# Mutations in a minibinder against DecR

The target was the DNA-binding transcriptional activator DecR from Paracoccaceae.

Target sequence: MLDDLDRRILRFLQSDPTAPLSELAERCQSQPATVARRLDRLKGYGVLRGLHAVIDWAVLGYGVEVSLRFTLDKTNSKAFDEFLAAARRIKQVIAIQTFSGRVDVRLSVIAKDMPDYQKLYRSEILNLPHIAELEALMHVATLKTAEALPL

Starting binder sequence: SSIYDLFKDEDGKFTKDSVQAQLDKINQEMADKVNGELPPRFRVGFEIIVEPPPPVEDEEAYDREMEADIRETLDNLAELAQLFLDEAKQ

In silico complex, binder last:
Amino acid sequence: MLDDLDRRILRFLQSDPTAPLSELAERCQSQPATVARRLDRLKGYGVLRGLHAVIDWAVLGYGVEVSLRFTLDKTNSKAFDEFLAAARRIKQVIAIQTFSGRVDVRLSVIAKDMPDYQKLYRSEILNLPHIAELEALMHVATLKTAEALPL
Amino acid sequence: SSIYDLFKDEDGKFTKDSVQAQLDKINQEMADKVNGELPPRFRVGFEIIVEPPPPVEDEEAYDREMEADIRETLDNLAELAQLFLDEAKQ
């Protein structure tokens, strides 16, 4: 059960996770030893599962993500095997999922930028064997609004 | 008195729901336009996600940032849509 102090600790960590213990205690109107014990308890309950660095993965050079959904022409019994073998050779395909139903295969694809994606699409994706249908779900943006956890 | 008013709720605020709803409308209109020019075997969709951010301390700065993000998102959507239209004419 979270009490008022627990909620204040989590709220301030949410906005400044690198704050020194003494600063966190001051903002929570508490003592460092008390806050340290509460942090240990929050971790033990699994409420506070950790702190981690958020790394701008664009620094690794990949700014484009696309989910490609394929329906294969399965009149050839080898269609799945040949498609999957070809898809695995594409370096920018980072995940492959198979399904039973309308969609047969989904590829997760990354690229440096849109020109890189366009080249990948024309030179490698469209040349995959046995494509009957292709739907591309382009990740355009993730926007954040001014909301906080209800603490 | 701007195009960004369409993304605000009844109180004149950018919220997750108001921004998402307007982006979803524009998204669907663009996807329909692109798909109308594509062969039936090739479909396109666009993913635009509005998530709750950390607490806002400066509402005017937040509004300016949200307007910039919306503008960039719409520009990127238009650019991506054009990519698929160009492929369709090949």

Every structure and binding outcome described here was predicted by computation rather than measured.

## N to R at position 76

When N was changed to R at binder position 76, the predicted complex was tighter than with the starting design. The asparagine, in helix 3, had only grazed target V140. Arginine lay against that valine and hydrogen-bonded to the target backbone at G63 and V140, probably because its longer side chain brought donors within reach of the carbonyls. This mutant became the current lead.

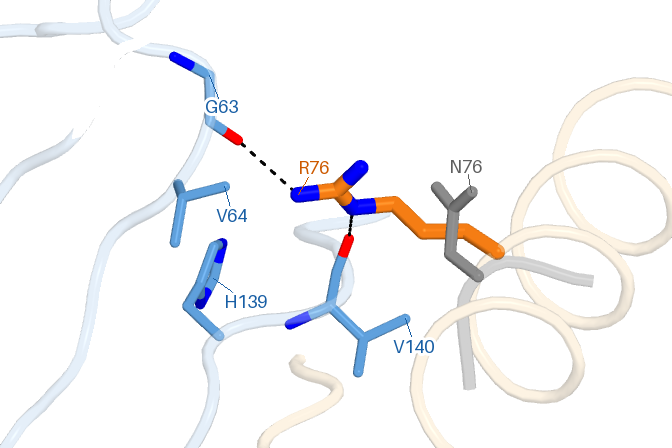
N to R at position 76, with the old side chain in gray, the new one in orange, and target G63, V64, H139 and V140 in blue. The close-ups each come from a single predicted structure, whose polar contacts are dashed; a bond that most other predictions lack is treated as absent in the text.

## L to A at position 77 and E to D at position 87

In terms of predicted binding, L to A at position 77 with E to D at position 87 was a large step backward. Both mutations shortened side chains in helix 3. Alanine still touched target V140, while aspartate kept the salt bridge to target R122 but lost glutamate's hydrogen bond to target Q118. Elsewhere, binder E47 lost its hydrogen bond to target H139, and binder D69 lost contact with target L143. This mutant alone could not separate the two effects, and neither mutation was kept.

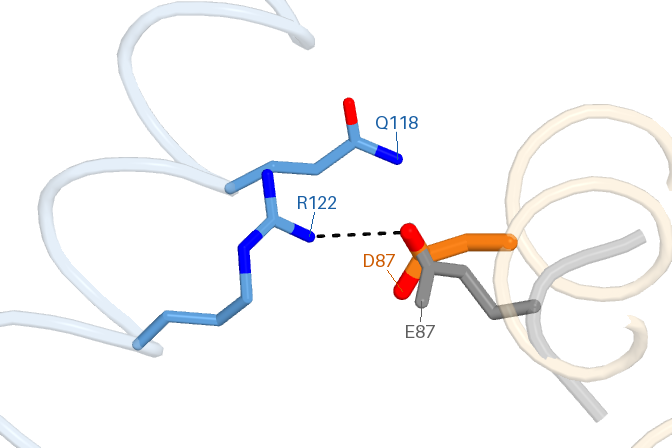
E to D at position 87, with target Q118 and R122.

## I to T at position 48 and L to Y at position 80

Per the model, I to T at position 48 with L to Y at position 80 probably boosted affinity. In strand 1, isoleucine had rested on target V140, whereas threonine met target A141. In helix 3, leucine had contacted target M114, and tyrosine extended that contact to target M138 and V140. A broad ring suits such a nonpolar patch, but neither mutation was tested alone, so the gain belonged to the pair.

The gain came despite the loss of hydrogen bonds from binder E47 to target H139 and from binder E87 to target Q118, suggesting that these were dispensable. Both mutations entered the current lead.

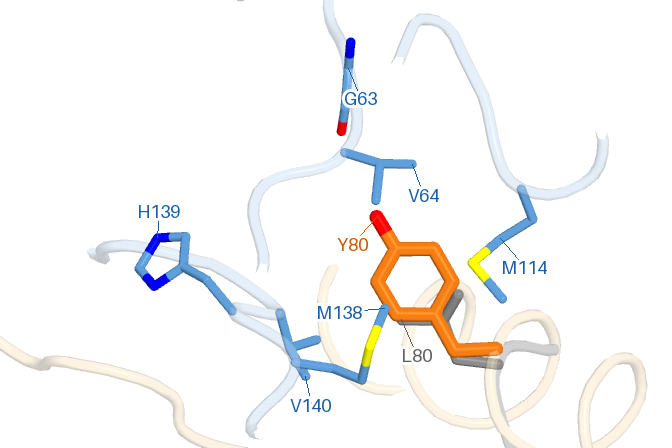
L to Y at position 80, with target G63, V64, M114, M138, H139 and V140.

## F to Y at position 84

With F changed to Y at position 84, the modelled complex was tighter than the current lead's. The phenylalanine in helix 3 had leaned on target M138. Tyrosine preserved that contact, added target Y121 and A136, and formed a hydrogen bond with target Y117. The site appeared to suit a ring with a polar tip, offering both nonpolar surface and a partner for the hydroxyl. Binder R41 lost a hydrogen bond to the backbone of target A132, but the mutation was carried forward.

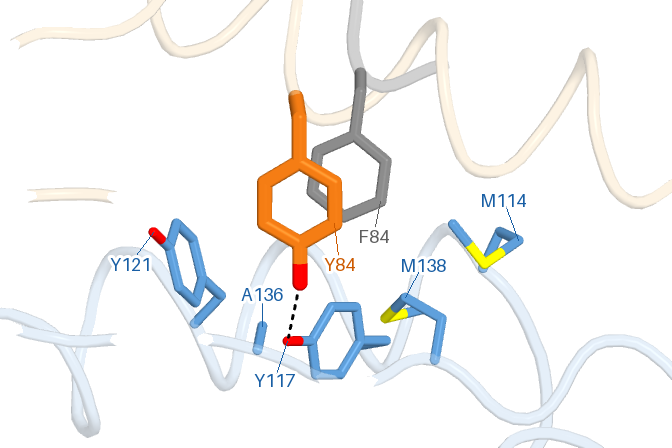
F to Y at position 84, with target M114, Y117, Y121, A136 and M138.

## L to A at position 77

For computed binding, L to A at position 77 on its own was a large setback. Alanine, like leucine, touched target V140, but the binder shifted: its L23 and T73 came away from target L143, and its V44 from target A136. Leucine's bulk may have been needed to seat helix 3 against the target. This mutation could also have accounted for the earlier double mutant's decline. The current lead kept L77.

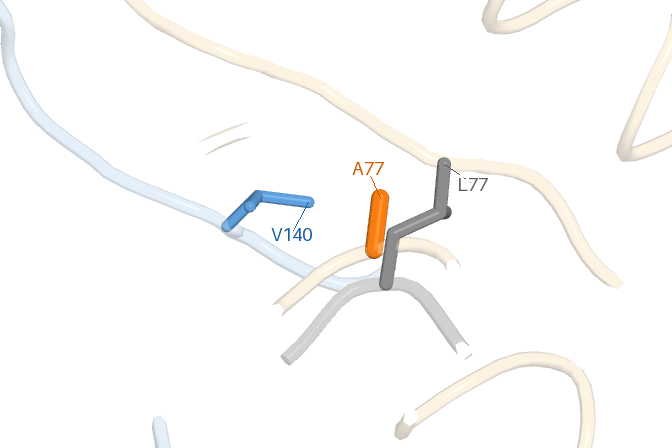
L to A at position 77, with target V140.

## E to Q at position 47 and E to D at position 87

According to the model, E to Q at position 47 with E to D at position 87 probably lowered affinity sharply. In the current lead, binder E47 lay against target L137 and paired its backbone with target M138 and V140. Binder E87 contacted target Y121 and formed a salt bridge with target R122.

The mutant could not be placed reliably on the target, so its contacts were unknown. Removing one charge, shortening the reach of the other, or both could have been responsible. Both glutamates were retained.

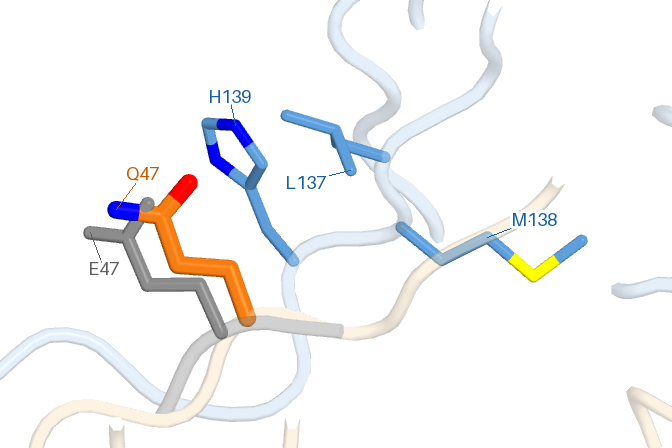
E to Q at position 47, with target L137, M138 and H139.

## F to I at position 46

When F was replaced by I at position 46, the predicted complex was much weaker. Phenylalanine in strand 1 had covered target M138 and V140, and the isoleucine mutant had no dependable binding arrangement. A smaller, branched side chain, though still hydrophobic, may have been unable to fill the space of the flat ring. The mutation was dropped.

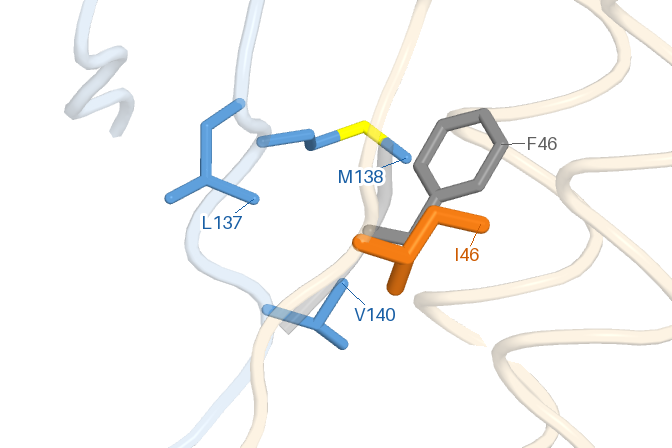
F to I at position 46, with target L137, M138 and V140.

## I to F at position 70

In predicted binding, I to F at position 70 fell far behind the current lead. This helix 3 isoleucine had made only glancing contact with target L143, and with phenylalanine the binder's placement became uncertain. The ring might have crowded the binder's own core or the interface, but no contacts were available to show it. The current lead kept I70.

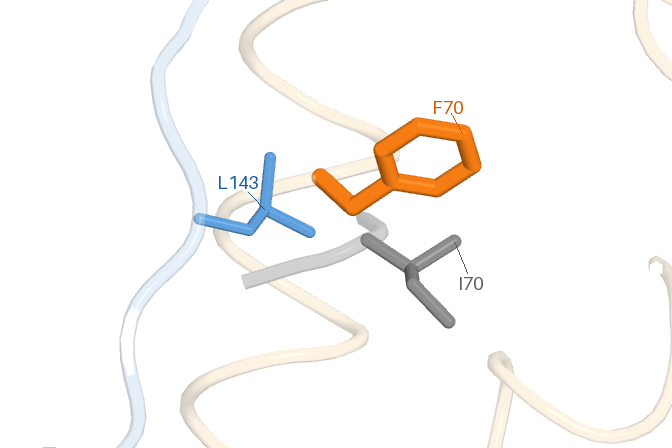
I to F at position 70, overlaid on the current lead's pose beside target L143.

## F to M at position 46

The model indicated that F to M at position 46 probably reduced affinity greatly. Where phenylalanine had sat against target M138 and V140, methionine gave no trustworthy complex to inspect. Since a flexible, unbranched chain fared poorly too, branching alone seemed an unlikely explanation for the isoleucine result, and loss of the ring fitted both. Binder F46 stayed.

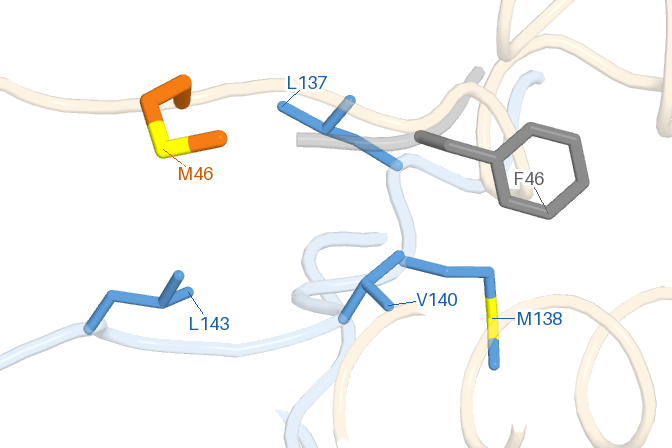
F to M at position 46, overlaid on the current lead's pose with target L137, M138, V140 and L143.

## D to L at position 69

When D was changed to L at position 69, the modelled complex was about as tight as before. Both side chains reached from helix 3 to target L143. Matching a leucine with another leucine might have seemed attractive, but it added no new partner, and this spot apparently tolerated either charged or nonpolar chemistry. The current lead was unchanged.

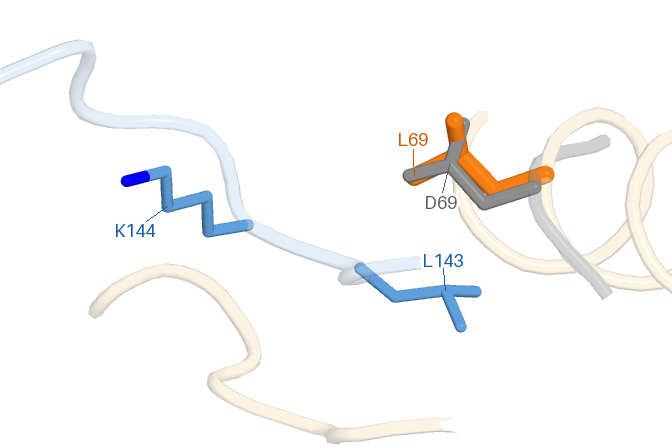
D to L at position 69, with target L143 and K144.

## I to W at position 49

In terms of expected binding, I to W at position 49 was a major step backward. Isoleucine in strand 1 had contacted target H139 and T142 while its backbone hydrogen-bonded to that of target A141 and L143. The tryptophan mutant could not be positioned with confidence. Beta-branched residues favor strands, and the much larger indole may have disturbed the close pairing here. The mutation was not kept.

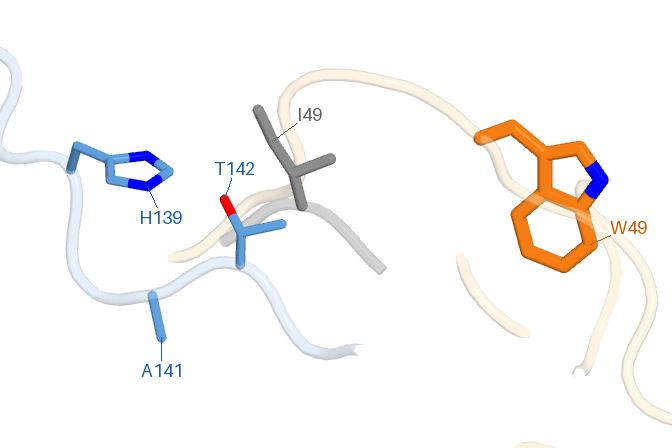
I to W at position 49, overlaid on the current lead's pose with target H139, A141 and T142.

## L to F at position 83

Per the model, L to F at position 83 probably raised affinity. Leucine in helix 3 had already met target M114, Y117 and Q118. Phenylalanine held those contacts and also reached target Y121, plausibly because its ring covered more of this tyrosine-bearing helix face. Binder R41 also regained its hydrogen bond to the backbone of target A132. This mutant became the current lead.

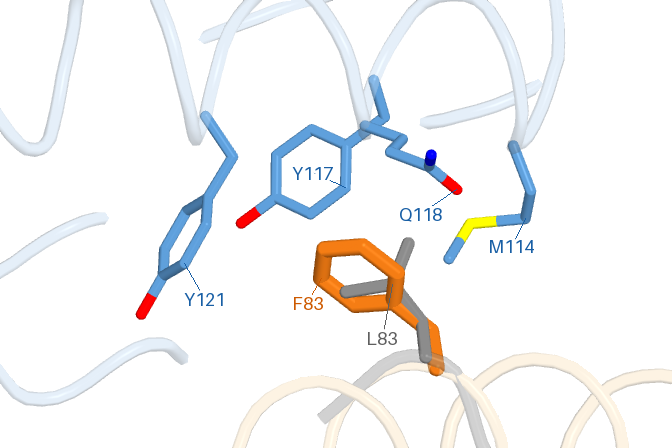
L to F at position 83, with target M114, Y117, Q118 and Y121.

## E to M at position 65

Introducing E to M at position 65 left the predicted strength of the complex essentially unchanged. Glutamate in helix 3 had just brushed target A146, and methionine made fuller contact with it. A small alanine in a loop offers little surface to bury, which may explain why the contact brought no clear benefit. The current lead kept E65.

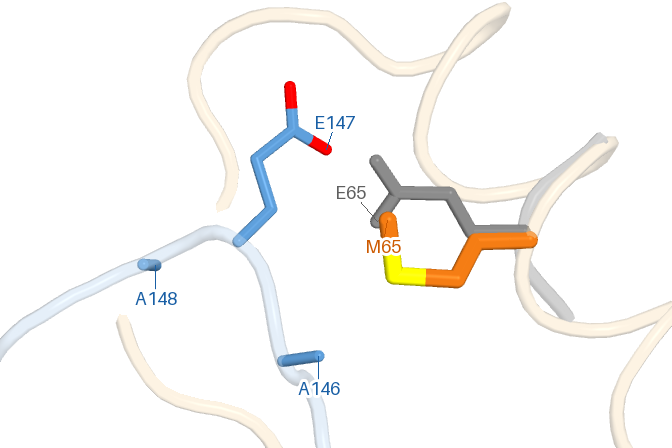
E to M at position 65, with target A146, E147 and A148.

## G to S at position 45

For modelled binding, G to S at position 45 was neither a clear gain nor a loss. Serine preserved glycine's backbone hydrogen bonds from strand 1 to target A136 and M138 and added a hydrogen bond to target E135. Binder P53 also came into contact with target T145. The new hydrogen bond may have done little more than replace bonds to water. The mutation was not carried forward.

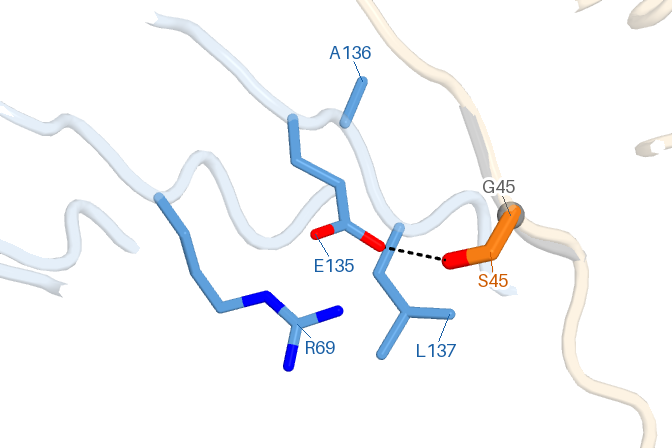
G to S at position 45, with target R69, E135, A136 and L137.

## R to K at position 43

By the model's estimate, R to K at position 43 probably did not alter affinity. Like arginine, lysine lay alongside target E135 and maintained the backbone pairing of strand 1 with target L134 and A136. Either long, positively charged side chain seemed to suit this acidic neighbor. The current lead kept R43.

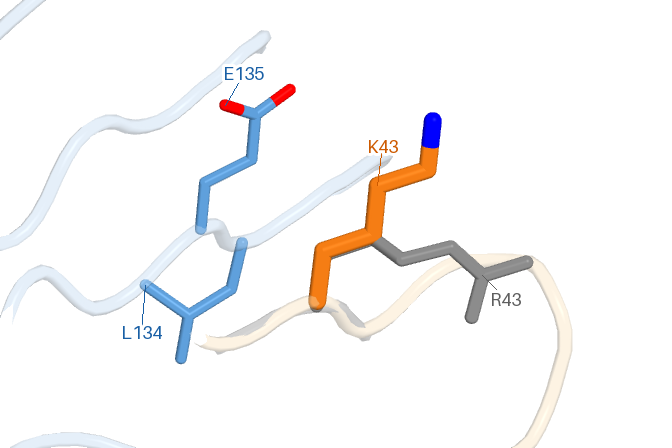
R to K at position 43, with target L134 and E135.

## R to L at position 43

When R was changed to L at position 43, the computed complex was far weaker. Leucine retained the backbone pairing and the contact with target E135. Binder R41 lost its hydrogen bond to the backbone of target A132, but the same loss had accompanied the favorable mutation at position 84, so the contacts explained little. Given that lysine was tolerated, a positive or at least polar side chain probably mattered here. Leucine was not adopted.

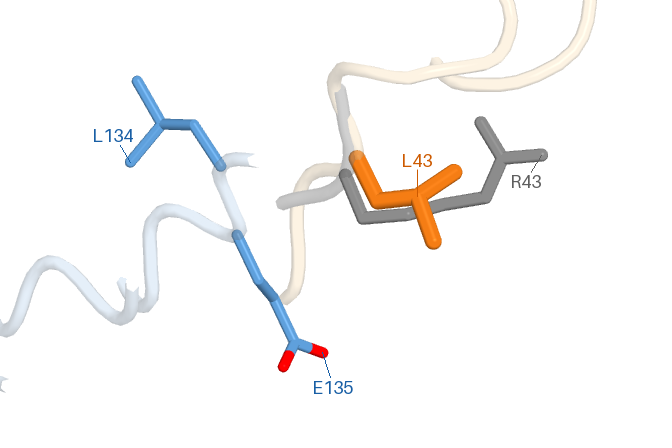
R to L at position 43, with target L134 and E135.

## E to D at position 47

In terms of predicted binding, E to D at position 47 was a large loss relative to the current lead. Aspartate kept glutamate's contact with target L137 and its backbone bonds to target M138 and V140. The differences lay farther away: binder R41 lost hydrogen bonds to the backbone of target I131 and A132, and binder E51 left target T142, although binder V50 gained contact with target L143. Aspartate is shorter and less suited to strands, so it may have strained the pairing. Binder E47 was retained.

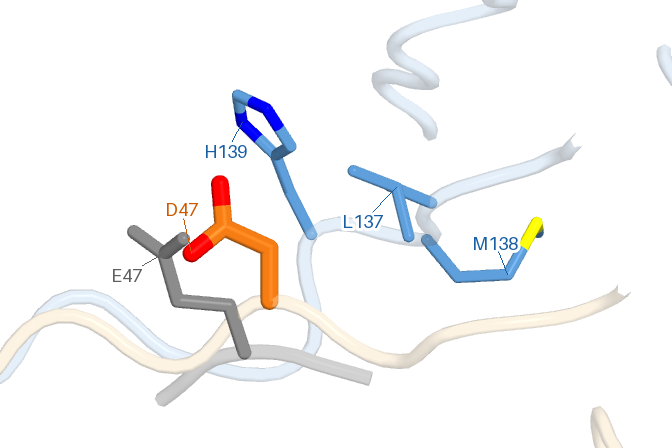
E to D at position 47, with target L137, M138 and H139.

## F to L at position 46

Per the model, F to L at position 46 probably lowered affinity by a wide margin. Leucine still touched target M138 and V140, but binder V44 lost contact with target A136. Together with the isoleucine and methionine mutants, this suggested that the site needed phenylalanine's size and flat shape as well as its hydrophobicity. The current lead stood.

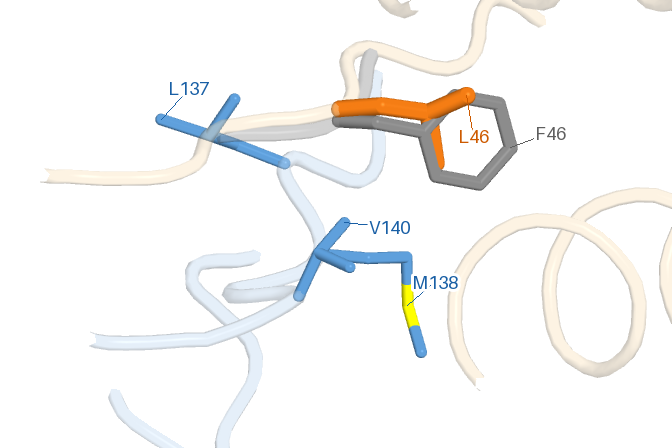
F to L at position 46, with target L137, M138 and V140.

## The combined mutations at positions 48, 76, 80, 83 and 84

The best design overall carried I to T at position 48, N to R at 76, L to Y at 80, L to F at 83 and F to Y at 84. It was predicted to bind far better than the starting design, and its interface was modelled with confidence.

Final binder sequence: SSIYDLFKDEDGKFTKDSVQAQLDKINQEMADKVNGELPPRFRVGFETIVEPPPPVEDEEAYDREMEADIRETLDRLAEYAQFYLDEAKQ

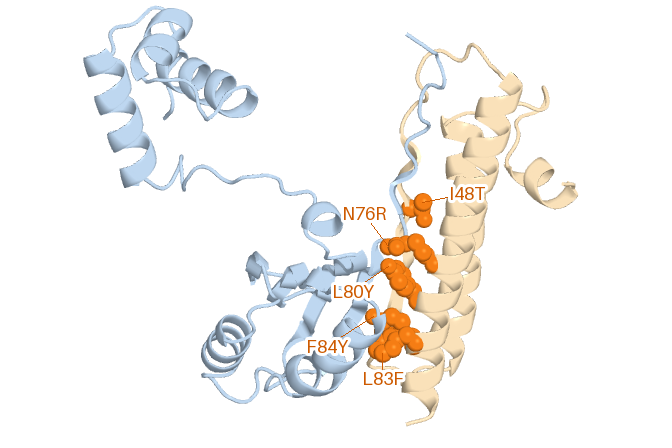
The whole final complex, with the target in pale blue, the binder in pale orange and the side chains that differ from the start as orange spheres.

The predictions favored a binder whose strand, at positions 43 to 51, paired backbone to backbone with target L134 to L143. Along that binder strand, they favored arginine or lysine at 43, phenylalanine at 46 over target M138 and V140, glutamate at 47 and a compact isoleucine at 49.

In binder helix 3, they favored arginine at 76 to reach the target backbone, leucine at 77 against target V140, and aromatic rings at 80, 83 and 84 across target M114, Y117, Y121 and M138, with a hydroxyl on the last ring. Binder Y80 was supported only jointly with T48. Binder E87 supplied a salt bridge to target R122, though it was never varied alone.

Extra nonpolar character at binder positions 65 and 69, or serine at 45, made little predicted difference. The binder changes to avoid, by these predictions, were aliphatic or methionine replacements at 46, shorter side chains at 47 and 77, leucine at 43, and bulky rings at 49 and 70.